Substitutions in an antibody Fv against a SUMO2-like protein

The target was small ubiquitin-related modifier 2-like, from Anacardiaceae, possibly a single domain of it.

Target sequence: MNAPIKVIVKNQEGNKLVFQVKRDVKLRKVLNLYCEKQVLQYGTVNFLINGERFDHDLTPNEVKLEEGDEIDALLPANGGGHPS

Starting Fv: VH: QVQLPESGPRLVKPSETLSLTCSVSGESINKRDITWTWIRQHPGKGLEWIGNIQYGRSTNYSPSLKTRLTISIDTSKNQFYLRLNSATAADTAVYYCARFEQDEDADLTYFDDRAVWGQGTTVTVSS VL: DIVMTQSPLSLPVTPGEPASISCRSSQSLVDSNGVELLDWYLQKPGQSPQLLIYLVDVRDSGVPDRFSGSGSGTYFTLKISRVEAEDVGVYYCMQDLSGRWTFGQGTKVEIK

Modelled complex:
């Protein structure tokens, strides 16, 4: 099954990017592109599916992502207070 | 965030050139994968795409307007422009500028979740 | 160019009732990567158009979940499960298959 799916990557502030990705592509490719577009270092972001970490070398098929599912991007805290 | 105020004369005489400016704030106009766009809306009518431009790439024009139309970028001012020659009353409309971003490769397509539109500026073509 | 045809063009509704708007394209909107660039916009009276739905069925941030999009190929639908007074305005579908946009004619939704 090669039909692509939409995967949403959303941060704590509600900013989201949408990716249409083939189901046999490693999620690392999606997450790297997310970090590139958000000007973030890949290793500084925690990515969660349904609140749990996952292996980024797995594919949408292997983690059982479905059309429209979300990946949460937890960005580094900026000192424990509100941003100024 | 990105803002796209439109500016230019509100009244244009027939046969003159309709000229509008979209000022881009919040990001550089020469960013990759961004399409800068003009749309208009005639009184009481629907939306009509005019054309677009990508920095350093080709420009696309609506077939019905292309013989009179120029869209251009000035990176030093962070602005892009609409020029529509030989204006007639039929060019009376609200004009919008807009920003869209997407990127593709063989395995995935990225799409920004926000299209950014300017507030619109009304141009009347009348004697 | 790709022609987008909306139906109906005028849609009076009673508050609290559902509404459905269709959009048909003159050719398939599926691109070479399997992506469908079909958007829905709402233009409320006196305002700029605002994005509601993109990629056929993805709601823009802040759009209530009573709005939903569906369809594929050449036929697409926007549904409002329970119309509210703030939903009045003109709804447009728009395609961006080759960077040369076309809009539907618009569907004016108004309270009966």
């Amino acid at each position: 099954m090669n039909a692509p799916i939409k995967v949403i990557v959303k941060n704590q502030e509600g900013n989201k990017l949408v990716f249409q990705v083939k189901r046999d592509v490693k999620l690392r490719k999606v997450l790297n592109l997310y970090c590139e577009k958000q000007v973030l270092q890949y290793g500084t972001v925690n990515f969660l599916i349904n609140g749990e970490r996952f292996d980024h070398d797995l594919t949408p098929n292997e983690v059982k992502l479905e059309e429209g599912d979300e990946i949460d991007a937890l960005l580094p805290a900026n000192g424990g207070g509100h941003p100024s | 965030q990105v803002q796209l105020p439109e500016s230019g004369p509100r009244l244009v005489k027939p046969s003159e050139t309709l000229s509008l400016t979209c000022s881009v704030s919040g990001e550089s106009i020469n960013k990759r994968d961004i399409t800068w766009t003009w749309i208009r809306q005639h009184p009481g009518k629907g939306l009509e795409w005019i054309g677009n431009i990508q920095y350093g790439r080709s420009t696309n024009y609506s077939p019905s307007l292309k013989t009179r139309l120029t869209i251009s970028i000035d990176t030093s001012k962070n602005q892009f422009y609409l020029r529509l020659n030989s204006a007639t009353a039929a060019d009376t409309a609200v004009y919008y500028c807009a920003r869209f971003e997407q990127d593709e490769d063989a395995d995935l397509t990225y799409f920004d979740d926000r299209a950014v539109w300017g507030q619109g500026t009304t141009v009347t073509v009348s004697s | 160019d790709i022609v987008m045809t909306q139906s109906p063009l005028s849609l009076p509704v009673t508050p609290g009732e559902p509404a459905s708007i269709s959009c048909r394209s003159s050719q398939s909107l599926v691109d070479s990567n399997g992506v469908e660039l079909l958007d829905w916009y709402l233009q409320k009276p006196g305002q700029s158009p605002q994005l509601l739905i993109y990629l056929v069925d993805v709601r823009d941030s802040g759009v209530p979940d009573r709005f939903s999009g569906s369809g594929s190929g050449t036929y697409f639908t926007l549904k409002i499960s329970r119309v509210e007074a703030e939903d009045v305005g003109v709804y447009y579908c728009m395609q961006d298959l080759s960077g040369r946009w076309t809009f539907g004619q618009g569907t004016k939704v108004e309270i009966k």

Nothing was tested at the bench, and all structures and binding outcomes were computed. Numbering is sequential along each chain, with H: for heavy, L: for light and no prefix for the target.

1. Carrying H:Asp113Glu/L:Tyr54Phe, the binder was predicted to bind like the starting design, which was kept. In CDR-H3, H:Asp113 had only grazed Lys16, and glutamate made no lasting contact. Framework position L:54 lay against Val18 with either ring, suggesting that the hydroxyl was dispensable.

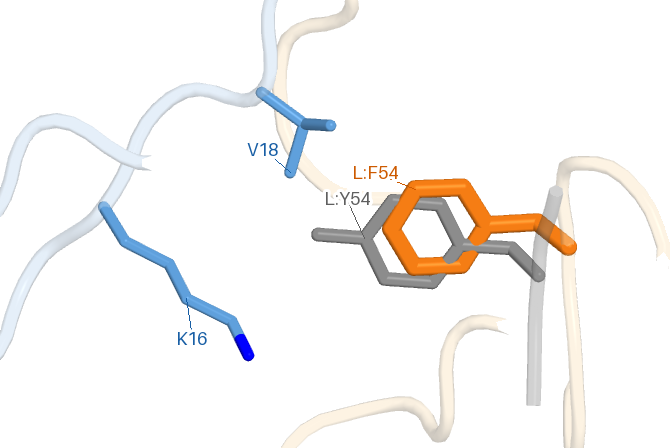
L:Tyr54Phe near Lys16 and Val18, with the old side chain gray, the new one orange and target residues blue. Here and below, any dashes link polar atoms that lie close in one sampled model; the description keeps to bonds found in a majority of the models.

2. The H:Thr109Glu/L:Arg100Val form was predicted to grip the target less tightly than the starting design. H:Thr109 in CDR-H3 had paired backbone to backbone with Gln20, while L:Arg100 in CDR-L3 had no regular contact. The variant could not be placed reliably, leaving the cause unresolved.

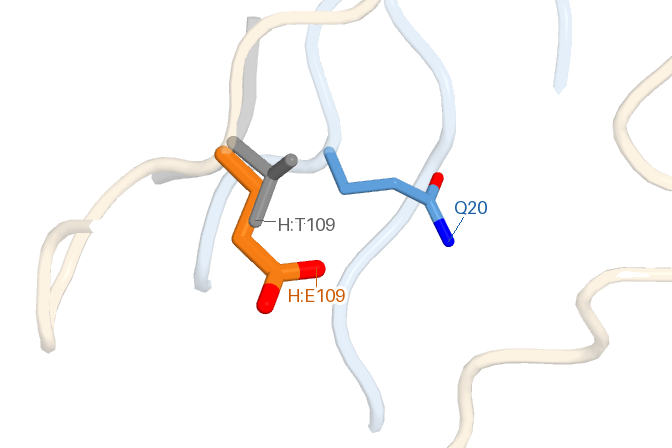
H:Thr109Glu beside Gln20.

3. With H:Tyr110Ser/L:Tyr54Leu, predicted affinity stayed put. Serine in CDR-H3 kept the tyrosine's contacts with Phe19 and Lys37 but lost Leu17, and L:Leu54 fell away from Val18. A new salt bridge from H:Asp107 to Lys22 may have compensated. The starting design remained the best so far.

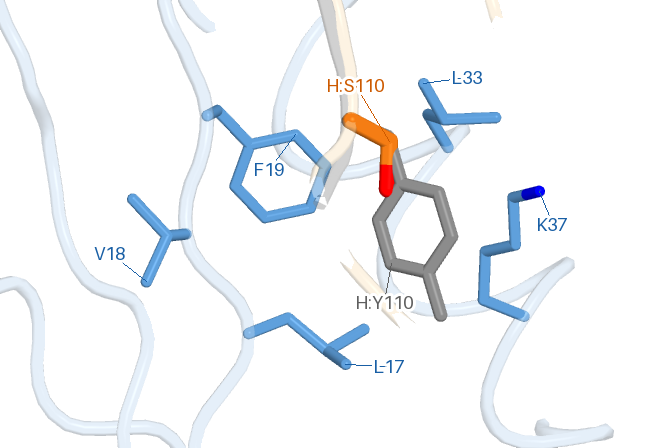
H:Tyr110Ser with Leu17, Val18, Phe19, Leu33 and Lys37.

4. H:Leu108Met/L:Trp101Tyr was binding-neutral in the model and was not kept. Like leucine, methionine at CDR-H3 position 108 nestled against Val21, Lys29, Val30 and Leu33, a largely hydrophobic patch between strand and helix that apparently accepted either. Neither aromatic residue at L:101 in CDR-L3 engaged the target steadily.

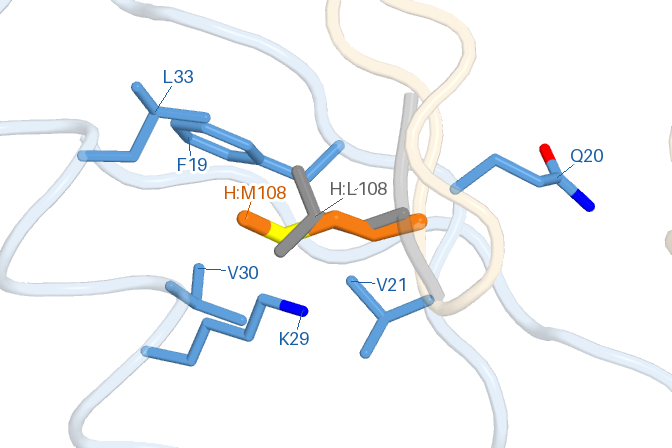
H:Leu108Met among Phe19, Gln20, Val21, Lys29, Val30 and Leu33.

5. The L:Leu55Ile/L:Asp57Phe variant lost predicted affinity against the starting design. In CDR-L2, L:Leu55 had rested on Lys6 and Val18, its backbone hydrogen-bonded to Lys6. L:Asp57 had formed a salt bridge with that lysine, although near the like-charged Glu67. No dependable pose emerged, but phenylalanine cannot form that bridge, which may have contributed.

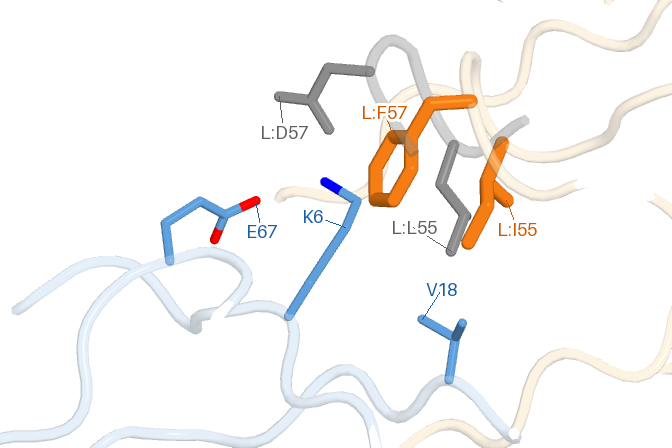
L:Leu55Ile/L:Asp57Phe near Lys6, Val18 and Glu67.

6. Modeling suggested that, upon H:Phe111Tyr/L:Ser61Gly, the binder retained its affinity. CDR-H3 position 111 still paired with the backbone of Val18, an interaction that needs no particular side chain. Glycine in CDR-L2 gave up only a marginal contact with Lys16. The starting design was kept.

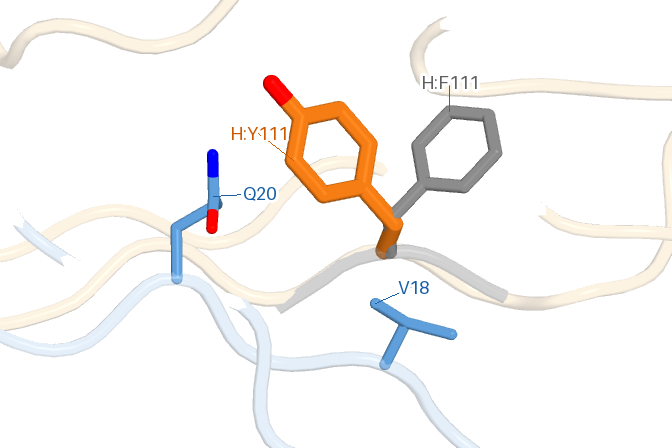
H:Phe111Tyr beside Val18 and Gln20.

7. Carrying H:Phe111Trp/L:Leu55Asp, the binder was predicted to bind far worse than the starting design, and its pose was uncertain. Both original residues had met Val18. Tryptophan may have crowded the strand, or aspartate may have suited the nonpolar valine poorly, but these effects could not be separated.

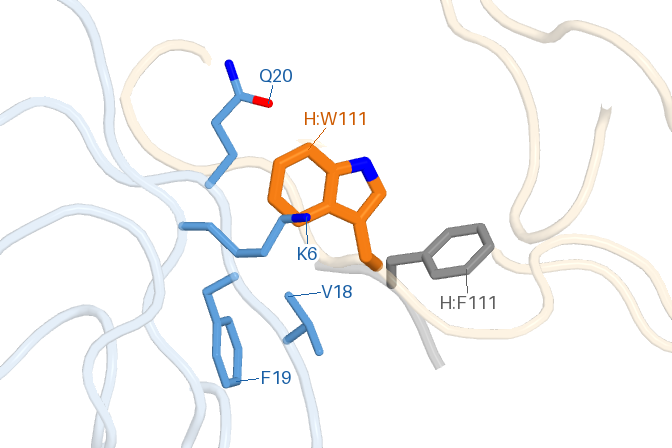
H:Phe111Trp with Lys6, Val18, Phe19 and Gln20.

8. The L:Asn33Arg/L:Gly34Arg form was predicted to grip more tightly and became the best design so far. In CDR-L1, the backbone hydrogen bond to Gln20 passed from position 34 to position 33, which had only brushed Pro4, and L:Arg34 just skimmed Pro4 and Gln20. Neighboring L:Val35 gained packing on Lys6 and a backbone hydrogen bond to Gln20. H:Asp107 acquired a salt bridge to Lys22, while H:Asp103 lost its bridge to Lys37. Neither arginine formed a salt bridge, so the benefit may have come from reseating the loop.

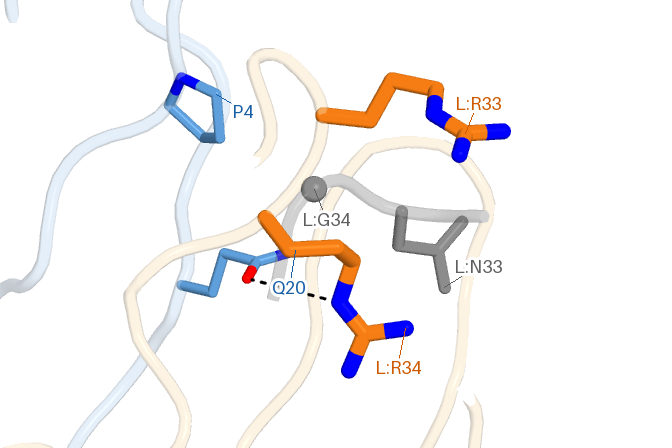
L:Asn33Arg/L:Gly34Arg near Pro4 and Gln20.

9. With H:Asp103Trp/L:Arg59Asp added, predicted affinity decreased, and the pair was dropped. Tryptophan in CDR-H3 leaned on Leu33, which aspartate had hardly reached, and L:Asp59 in CDR-L2 turned a faint contact with Lys16 into a backbone hydrogen bond. However, H:Leu108 lost Phe19 and Leu33, and H:Asp107 lost its bridge to Lys22. The large ring may have displaced a useful hydrophobic anchor.

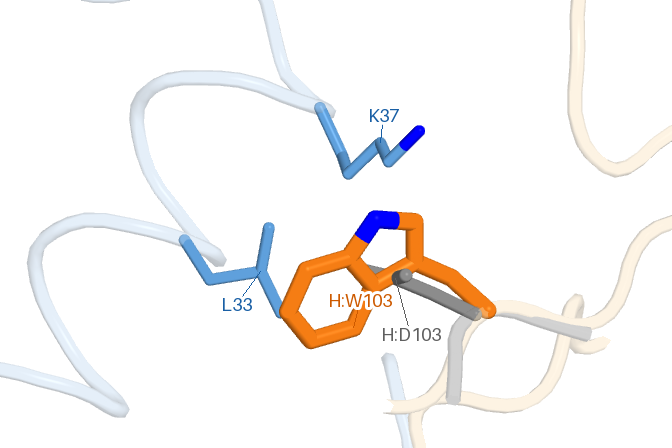
H:Asp103Trp beside Leu33 and Lys37.

10. H:Asp33Ser/L:Leu55Phe was a predicted loss for binding relative to variant 8. H:Asp33 in CDR-H1 had no stable contact in that design, and serine only brushed Lys37. L:Phe55 kept the leucine's interactions and also reached Gln20. H:Asp103 regained its bridge to Lys37 as H:Asp107 lost its own to Lys22. These contacts did not clearly explain the decline.

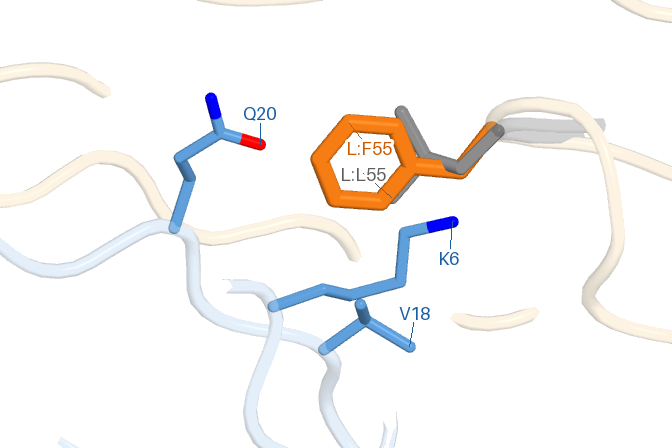
L:Leu55Phe with Lys6, Val18 and Gln20.

11. The H:Ala106Glu/L:Asp60Ala variant gained greatly in predicted affinity and replaced variant 8 as the best design so far. In CDR-H3, alanine had scarcely met Lys22, whereas H:Glu106 hydrogen-bonded to it through the backbone. H:Asp103 recovered packing and a salt bridge with Lys37, and H:Phe111 settled against Gln20. CDR-L2 position 60 had no steady contact before or after. Extra negative charge plausibly suited the lysines around CDR-H3, although neither substitution was tried alone.

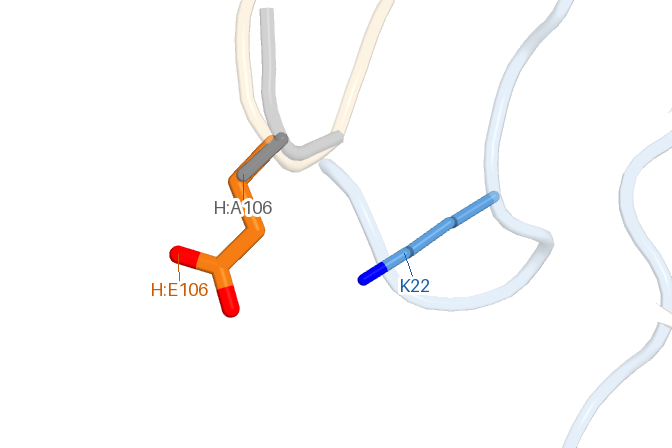
H:Ala106Glu beside Lys22.

12. Modeling suggested that, upon H:Thr109Glu/L:Val30Gln, the binder lost much affinity relative to variant 11. H:Glu109 kept the backbone pairing with Gln20, and CDR-L1 position 30 stayed out of steady contact. Elsewhere, H:Asp103 stopped packing on Lys37, H:Asp107 stopped packing on Lys22, and H:Glu106 lost its hydrogen bond. Threonine favors extended backbones, so its removal may have unsettled CDR-H3.

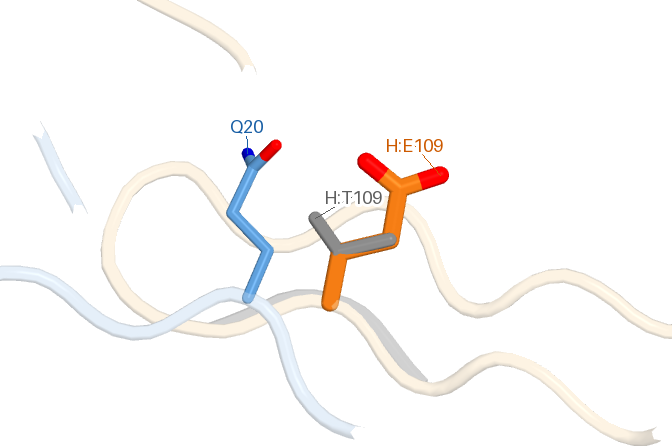
H:Thr109Glu next to Gln20.

13. Carrying L:Val58Arg/L:Arg59Asp, the binder was predicted to bind far worse than variant 11. L:Val58 in CDR-L2 had lain against Lys6, Lys16 and Val18, whereas arginine only grazed Lys6, Ile8 and Gly68. L:Asp59 removed a like charge near Lys16 but made no lasting contact. L:Val35 and L:Leu55 also lost their backbone hydrogen bonds. A long cation probably fitted poorly between lysines, though L:Arg59Asp had also accompanied the loss in variant 9.

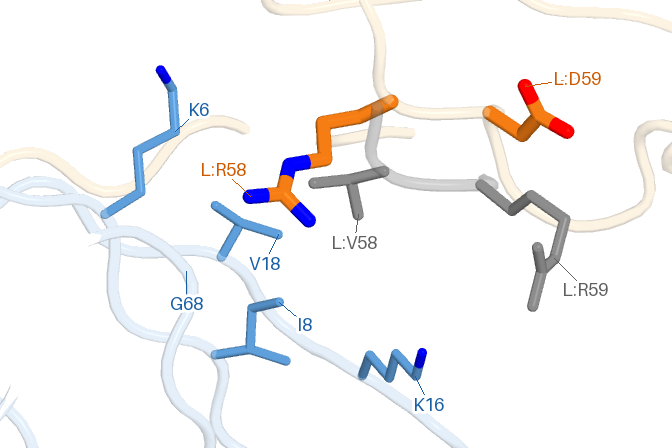
L:Val58Arg/L:Arg59Asp with Lys6, Ile8, Lys16, Val18 and Gly68.

14. The H:Thr109Glu/H:Asp112Ser form was predicted to grip much less tightly than variant 11. Pairing with Gln20 again survived, and H:Ser112 brushed Leu17 where aspartate had made no regular contact. Despite new light-chain hydrogen bonds, H:Glu101 lost its salt bridge to Lys37, and H:Asp103 and H:Phe111 lost packing. H:Thr109Glu had now fared poorly with three different partners, making it the likely liability.

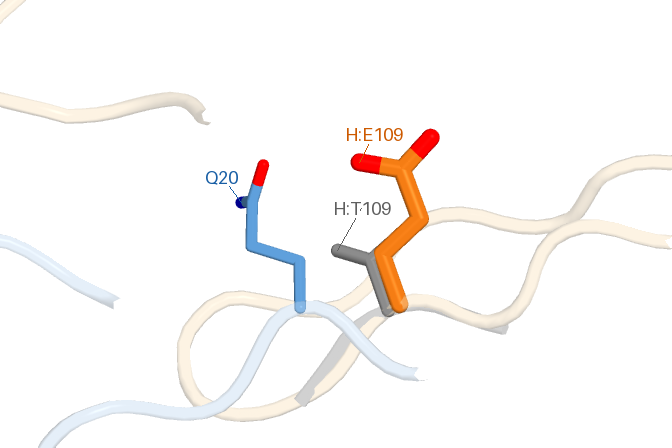
H:Thr109Glu alongside Gln20.

15. With H:Leu108Met/H:Tyr110Asn, predicted affinity fell sharply below that of variant 11. Methionine kept the leucine's contacts except Phe19. Asparagine touched Phe19 and hydrogen-bonded to the Val18 backbone, but gave up Leu17 and Lys37, and L:Val35 loosened too. Methionine at 108 and serine at 110 had been tolerated in separate variants of the starting design, so the cost may have reflected asparagine itself, the combination or the changed background.

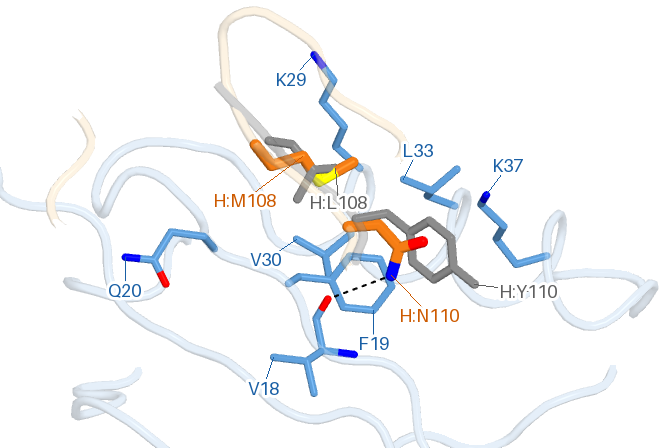
H:Leu108Met/H:Tyr110Asn among Val18, Phe19, Gln20, Lys29, Val30, Leu33 and Lys37.

16. H:Phe111Leu/L:Ser32Lys was predicted to be binding-neutral, and variant 11 was kept. Leucine lost both the backbone pairing with Val18 and the packing on Gln20. Lysine in CDR-L1 lost the serine's slight contact with Ala3 and Pro4. The contacts did not explain why these losses were tolerated.

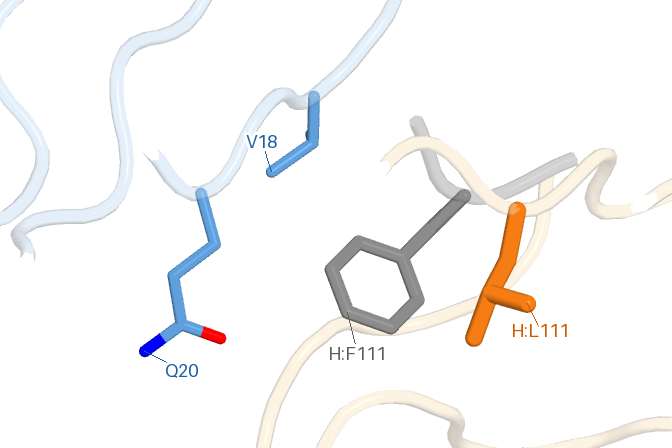
H:Phe111Leu near Val18 and Gln20.

17. The H:Tyr110Trp/L:Val35Asn variant lost much predicted affinity against variant 11 and gave no trustworthy pose. H:Tyr110 had covered Leu17, Phe19 and Lys37, while L:Val35 had sat against Ile5, Lys6 and Gln20. Added bulk at the first site or polarity at the second could have been responsible.

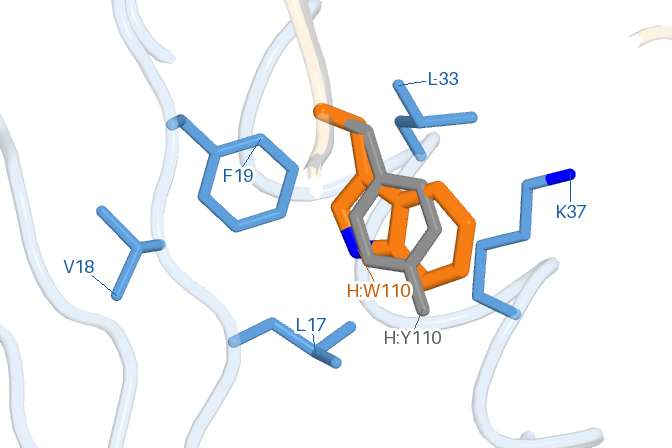
H:Tyr110Trp with Leu17, Val18, Phe19, Leu33 and Lys37.

The best design overall was variant 11, carrying H:Ala106Glu/L:Asn33Arg/L:Gly34Arg/L:Asp60Ala. It had a confidently modeled interface and was predicted to bind far better than the start.

Final sequence: VH: QVQLPESGPRLVKPSETLSLTCSVSGESINKRDITWTWIRQHPGKGLEWIGNIQYGRSTNYSPSLKTRLTISIDTSKNQFYLRLNSATAADTAVYYCARFEQDEDEDLTYFDDRAVWGQGTTVTVSS VL: DIVMTQSPLSLPVTPGEPASISCRSSQSLVDSRRVELLDWYLQKPGQSPQLLIYLVDVRASGVPDRFSGSGSGTYFTLKISRVEAEDVGVYYCMQDLSGRWTFGQGTKVEIK

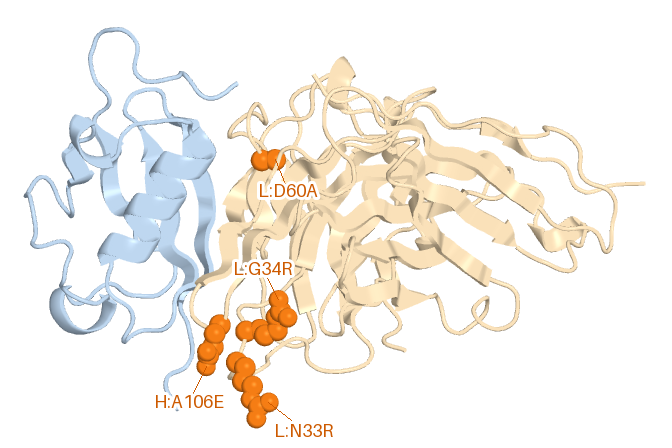
The final complex, with the target pale blue, the binder pale orange and side chains differing from the start as orange spheres.

Against this target, the predictions favored an acidic CDR-H3 running along the exposed strand, with backbone pairing from H:107, H:109 and H:111 to Lys22, Gln20 and Val18. H:Glu101 and H:Asp103 answered Lys37, while H:Asp105, H:Glu106 and H:Asp107 met Lys29 or Lys22. The patch around Phe19, Val21, Val30 and Leu33 suited a flexible hydrophobic side chain at H:108, with tyrosine nearby at H:110. On the light chain, the favored arrangement was compact aliphatic residues at L:35, L:55 and L:58, aspartate at L:57 facing Lys6, and the arginine pair at L:33 and L:34. Positions L:54 and H:111 accepted some variation.

The predictions argued most consistently against glutamate at H:109, replacing L:Leu55, and aspartate at L:59. Tryptophan at H:103, H:110 or H:111, arginine at L:58, and asparagine at H:110 or L:35 also appeared only in designs predicted to bind worse. Because every substitution came with a partner, these warnings remained inferences.